# Single-residue changes to a nanobody designed against holo-[acyl-carrier-protein] synthase

Target, holo-[acyl-carrier-protein] synthase from Chlorobiaceae: MVNHCDIGVDIVDIRRIRKSFEKYGDSFLRRVLTEKEISYCKGKKDMMPSVAARFAAKEAISKAVGSGISGGFSWRSVEIDNDEHGKPFMRVLDRSLGIQDSSISLSLSHDGDYAVAFVQIEC

Starting binder, a 115-residue nanobody (VHH): QLQLVESGGGLVQAGGSMRLSCAASRNIANYYMGWHRQAPGKQRELVAKIYQRSTGYADSVKGRFTISRDNTKNTVYLQMNSLKVEDTAVYYCAAVEPSTLTIYWGQGTQVTVSS

Computed backbone of the complex, before any changes:
């Protein structure tokens, strides 16, 4: 392998996430998010940017590990949480992935109609 | 600061082909790049995306459109084959800067597919 640190990036259209929630409700959220993530997002004035950002983060880490969602990585293999300063971080729930929480750097942003996630797995 | 300029749009017959270019004002090798489109009265939608060796496409264009990049020219391409009237839209180039997660948009190029 030529590269040694894996990176994943994804952009998610918040309007598409909102339409999915309008159509399927909480069942959509539970398919993608953990109960802790849902509780956090529902605490926001508008939860959809936070939901979309977490969707993007899960897509980004799935790309960084090289399997994608369908390749044995599930939406709930990881959980996005926030530290005491509000900084987002990623917790690995599926220990079979062989990735330490401490090796993952996560950045989230949303602006207008889009959410973006950037994930890096340290070598 | 990053400027994106789309070109290559125009009028084309259904069934035809067209190649769009997106020239960036600086190095984009590590940027997340995408093509989006907006038809009149509709919301902007993702068409194709590329990051490193990974690509993705909207279902409506799979098998017909190909995204690629030439990092030596700081340019991203969208090859559009078997064009349909419903592909008529303004096509926008997008870039995400990894360090800031800032999204940059081009001004757009019109693609019109006539029957």

The site on the target includes the strand residues Ile7 to Ile11, Ser107 to Ser109, Tyr114 and Val116 to Phe118. Helices contribute Arg15, Arg16 and Lys63, and a loop contributes Gly66 to Gly68. Numbering is sequential along each chain and follows no antibody scheme. The binder's three variable loops are called CDR1, CDR2 and CDR3.

All structures and outcomes here are computed, not measured, and real binding may differ. Each round makes one change to the running best. At first this is the starting binder, which cannot be placed on the target with confidence.

Round 1. Binder leucine 101, in CDR3, is changed to aspartate. The leucine's contacts are unknown because the starting pose is uncertain. The variant is predicted to bind more loosely than the running best and is dropped. Its pose is also uncertain, so no contact explains the cost of replacing a hydrophobic side chain with a charged one.

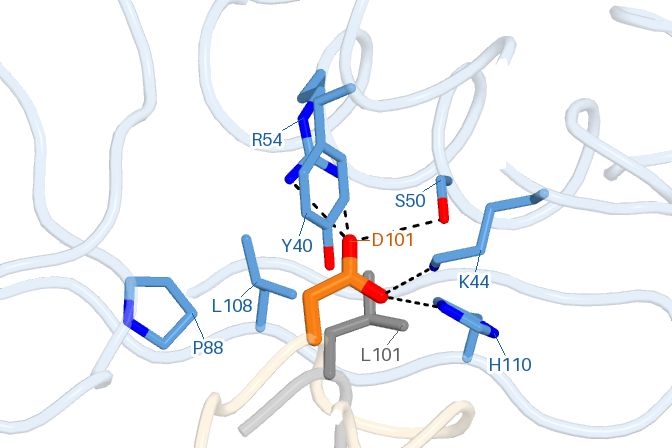
Leucine 101 (gray) to aspartate (orange), with the old binder laid onto the new pose and target residues including Arg54, Leu108 and His110 in blue. In every panel, a dashed line is a polar contact in that particular model; only those that persist from model to model count as bonds in the text.

Round 2. Binder isoleucine 103, a CDR3 residue with no assignable contacts, is changed to tyrosine. With this change, the predicted interaction is undermined, and isoleucine stays. The variant has no reliable placement either, leaving the penalty for the larger aromatic side chain unexplained.

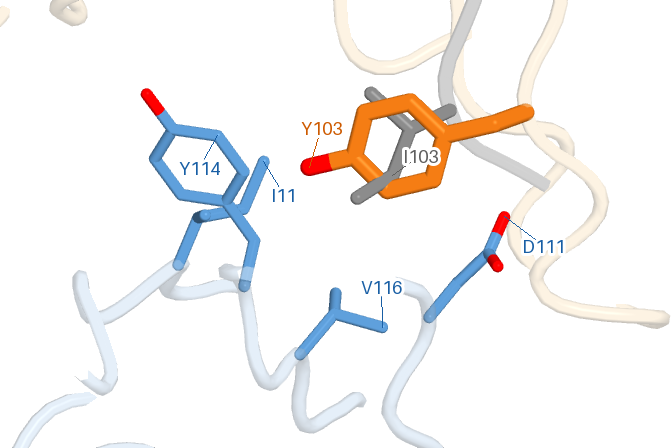
Isoleucine 103 to tyrosine, with target Ile11, Asp111, Tyr114 and Val116.

Round 3. Binder tyrosine 32, in CDR1 and likewise without defined partners, is changed to leucine. Provided leucine is present, the binder's hold on the target is expected to tighten, and the change is carried forward. The binder now adopts a confident pose, with Leu32 against target Val9, Asp10 and Ile11. A compact hydrophobic side chain probably fits this strand better than the bulkier tyrosine ring.

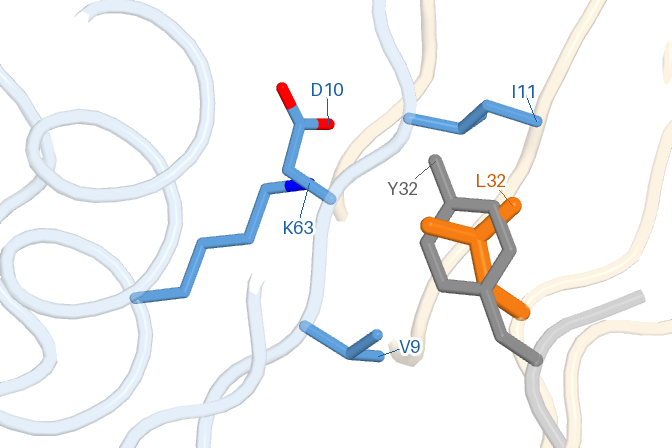
Tyrosine 32 to leucine, with target Val9, Asp10, Ile11 and Lys63.

Round 4. Binder threonine 102, a CDR3 residue that makes no consistent contact with the target, is changed to isoleucine. In the model this seems binding-neutral, and threonine is retained. Isoleucine finds no regular partner either, so its added hydrophobic surface presumably goes unused.

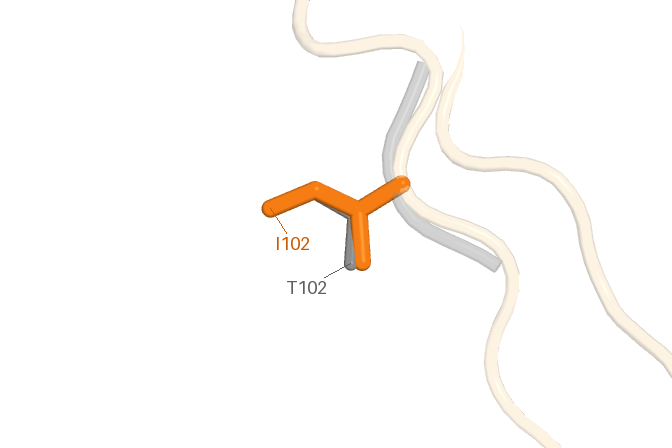
Threonine 102 to isoleucine, with no target residue close enough to draw.

Round 5. Binder leucine 32, which rests on target Val9, Asp10 and Ile11, is changed to threonine. If this change is made, the running best is predicted to be the better binder by far, so leucine stays. With threonine the pose becomes uncertain again. Removing tyrosine's bulk thus appears insufficient: the position seems to need a nonpolar side chain long enough to reach the strand.

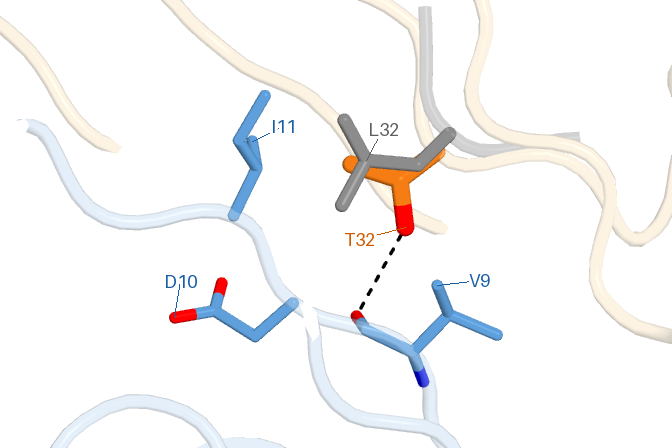
Leucine 32 to threonine, with target Val9, Asp10 and Ile11.

Round 6. Binder isoleucine 103, which now grazes target Ile11 and Val116, is changed to leucine. Computed binding is about on par with the running best, which is unchanged. Leucine brushes only target Ile11. Exchanging two similar hydrophobic side chains probably matters little where contact is so light.

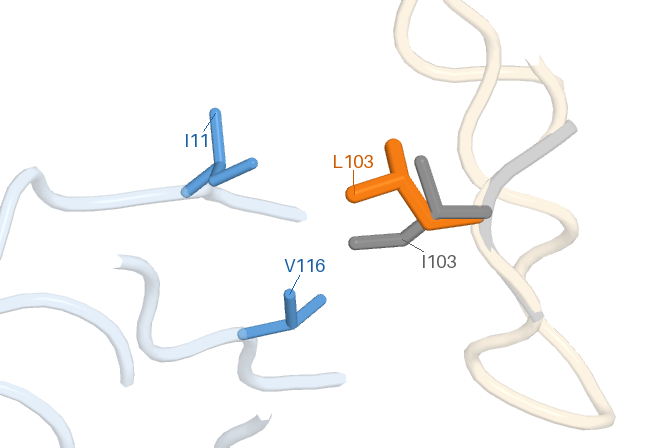
Isoleucine 103 to leucine, with target Ile11 and Val116.

Round 7. Binder serine 54, in CDR2 and lying against target Lys63, is changed to aspartate. The change leaves the modelled interaction essentially undisturbed and is not adopted. Aspartate touches the same lysine but forms no salt bridge, which may be why the opposite charge brings no gain.

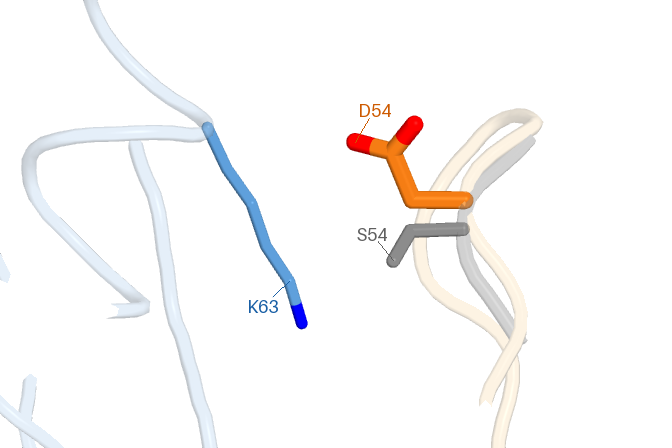
Serine 54 to aspartate, with target Lys63.

Round 8. Binder lysine 49, in CDR2, is changed to leucine. The lysine forms a salt bridge with target Asp10 and a hydrogen bond to the backbone of target Ile11. With leucine present, the binder's hold is expected to loosen sharply, and lysine is kept. The variant has no dependable pose. Leucine can make neither polar interaction, which suggests that these bonds help fix the binder on the strand.

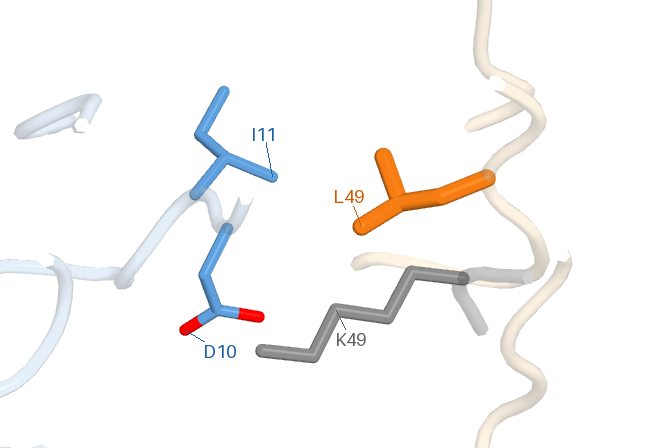
Lysine 49 to leucine, with target Asp10 and Ile11.

Round 9. Binder serine 54, whose contact is with target Lys63, is changed to phenylalanine. This seems to help predicted binding, and the variant becomes the running best. Phe54 keeps the lysine contact and extends across target Gly66, Ser67 and Gly68. Binder Arg53 also gains a hydrogen bond to the backbone of target Gly66, and binder Pro98 meets target Val9. Glycines leave the backbone accessible, so this loop plausibly suits a broad, flat ring.

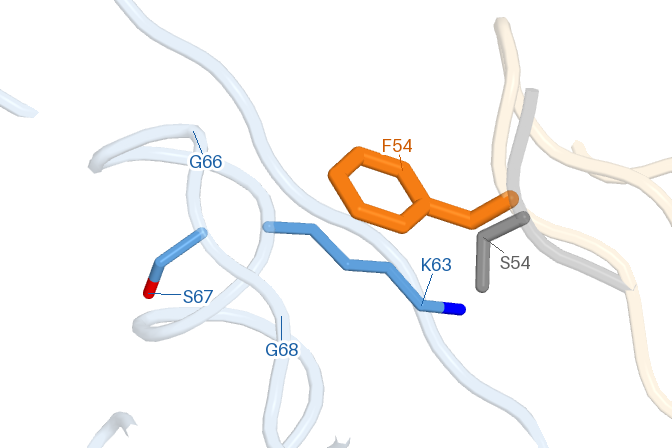
Serine 54 to phenylalanine, with target Lys63, Gly66, Ser67 and Gly68.

Round 10. Binder serine 99, in CDR3 and without a lasting target contact, is changed to alanine. If the change is made, the running best is roughly matched in predicted binding, so serine remains. Alanine does not engage the target either, and the lost hydroxyl appears to contribute little.

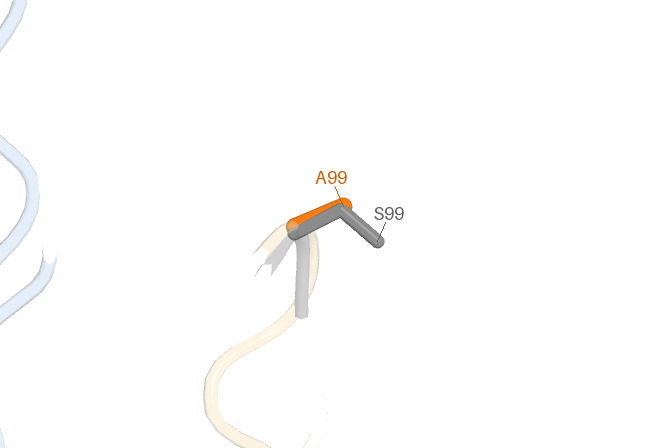
Serine 99 to alanine, with no target residue near enough to show.

Round 11. Binder arginine 53, the CDR2 residue hydrogen-bonded to the backbone of target Gly66, is changed to lysine. The variant is predicted to bind about as tightly as the running best and is not taken forward. Lysine also bonds to that backbone, so one long, positively charged residue seems able to stand in for the other.

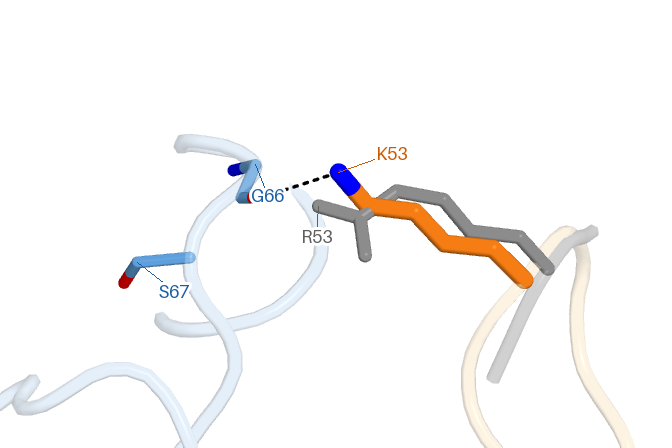
Arginine 53 to lysine, with target Gly66 and Ser67.

Round 12. Binder phenylalanine 54, which covers target Lys63 and Gly66 to Gly68, is changed to arginine. Owing to this change, the computed interaction is severely undermined, and phenylalanine stays. Arg54 touches only target Lys63. Binder Lys49 and Arg53 lose their hydrogen bonds to the target backbone, and binder Tyr51 leaves target Lys63. Binder Ile103 gains packing on target Val116, but Lys49 now lies near the like charge of Lys63. Lost loop packing and crowded positive charges probably combine to unsettle the interface.

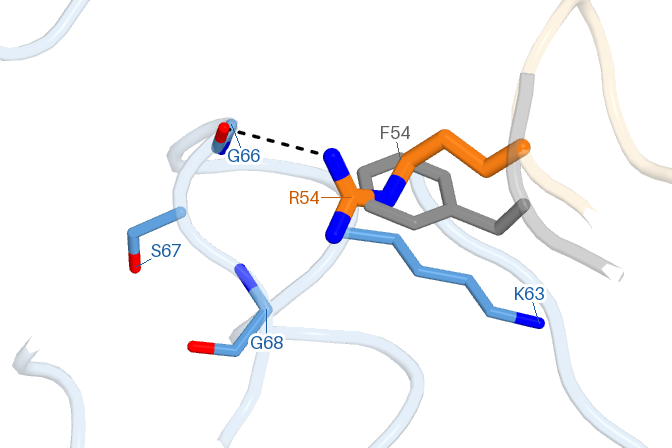
Phenylalanine 54 to arginine, with target Lys63, Gly66, Ser67 and Gly68.

Round 13. Binder tyrosine 51, in CDR2, is changed to phenylalanine. The tyrosine lies against target Ile7, Gly8, Val9 and Lys63 and hydrogen-bonds to the backbone of Ile7. With phenylalanine in place, the hold on the target is predicted to tighten, and the change is carried forward. Phe51 loses the hydrogen bond but keeps the same packing partners. Binder Asn30 now meets target Ile7, and binder Val96 meets target Val9. Removing the hydroxyl may let the binder settle closer to this largely nonpolar stretch, outweighing the lost bond.

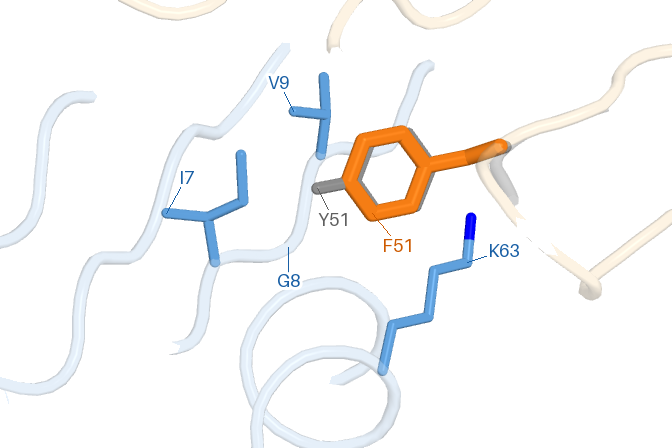
Tyrosine 51 to phenylalanine, with target Ile7, Gly8, Val9 and Lys63.

Round 14. Binder valine 96, a CDR3 residue in contact with target Val9 and Val116, is changed to leucine. The change appears neutral for modelled binding, and valine is retained. Leucine reaches the same target valines, while binder Leu101 loses contact with target Ala117. The extra carbon seems to be accommodated without adding useful packing.

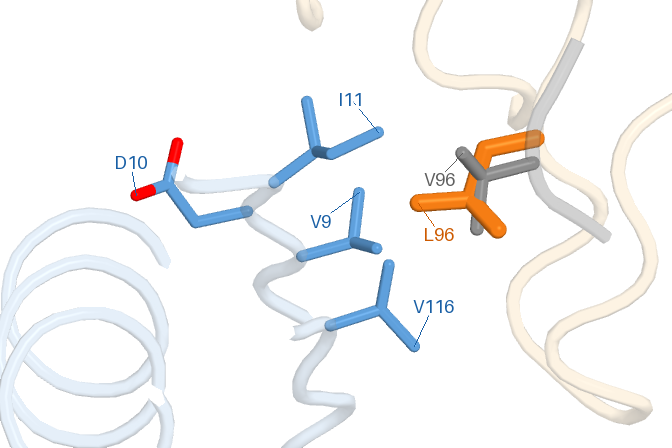
Valine 96 to leucine, with target Val9, Asp10, Ile11 and Val116.

Round 15. Binder leucine 101, which now spans target Ser107 to Ser109 and Val116 to Phe118, is changed to alanine. If this change goes ahead, the running best is expected to remain the better binder, so leucine is kept. Ala101 packs only against target Val116, although it makes a backbone hydrogen bond to target Ser109. Binder Val96 gains contact with target Ile11, and binder Pro98 parts from target Val9. The gains apparently cannot replace the surface that leucine buries across both strands.

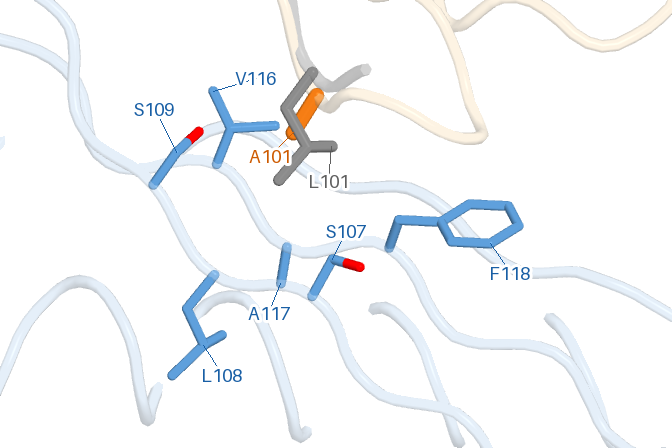
Leucine 101 to alanine, with target Ser107 to Ser109 and Val116 to Phe118.

Round 16. Binder arginine 53, with its hydrogen bond to the backbone of target Gly66, is changed to glutamine. Predicted binding is roughly level with the running best, and arginine stays. Glutamine only skims Gly66, suggesting that neither the bond nor the positive charge contributes much.

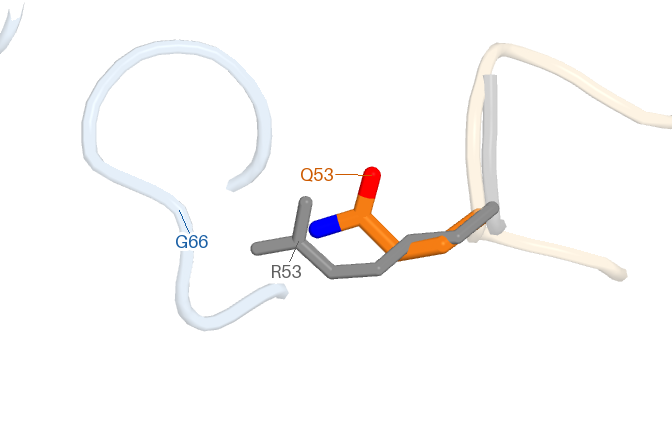
Arginine 53 to glutamine, with target Gly66.

The best design overall carries tyrosine 32 to leucine, tyrosine 51 to phenylalanine and serine 54 to phenylalanine. It has a confidently modelled interface and is predicted to bind far better than the starting binder.

Final binder: QLQLVESGGGLVQAGGSMRLSCAASRNIANYLMGWHRQAPGKQRELVAKIFQRFTGYADSVKGRFTISRDNTKNTVYLQMNSLKVEDTAVYYCAAVEPSTLTIYWGQGTQVTVSS

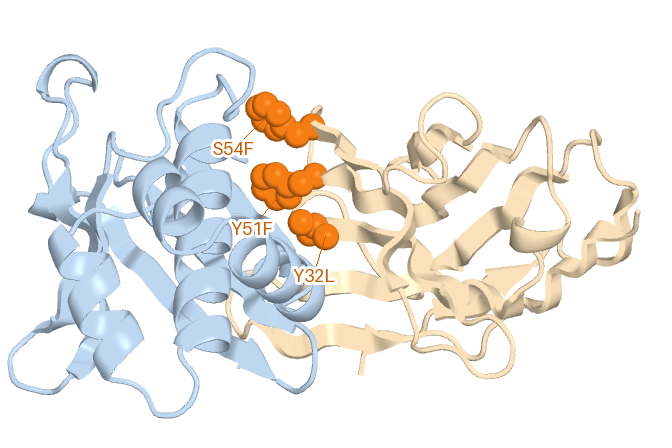
The final complex, with the target in pale blue, the binder in pale orange and the side chains that differ from the start as orange spheres.

The predictions favor a binder that covers the target's strands with well-fitted hydrophobic side chains and keeps a charged anchor. Binder Leu32 supplies a medium-sized aliphatic side chain for target Val9 to Ile11, and binder Phe51 supplies a ring without a hydroxyl for target Ile7 to Val9. Binder Leu101 bridges the strands around target Leu108 and Ala117, while binder Phe54 lays a ring on the target's glycine-rich loop. The anchor is binder Lys49, paired with target Asp10. Binder framework residues also make contact, His36 and Trp105 with target Tyr114, and Gln43 and Arg44 with target Arg15, but their importance is untested.

On the binder, the predictions disfavor tyrosine or threonine at 32, leucine in place of Lys49, and arginine at 54, beside target Lys63. They also disfavor alanine at 101 and, on evidence from uncertain poses, aspartate at 101 and tyrosine at 103. The changes tried at 53, 96, 99 and 102, and leucine at 103, are tolerated but bring no predicted gain.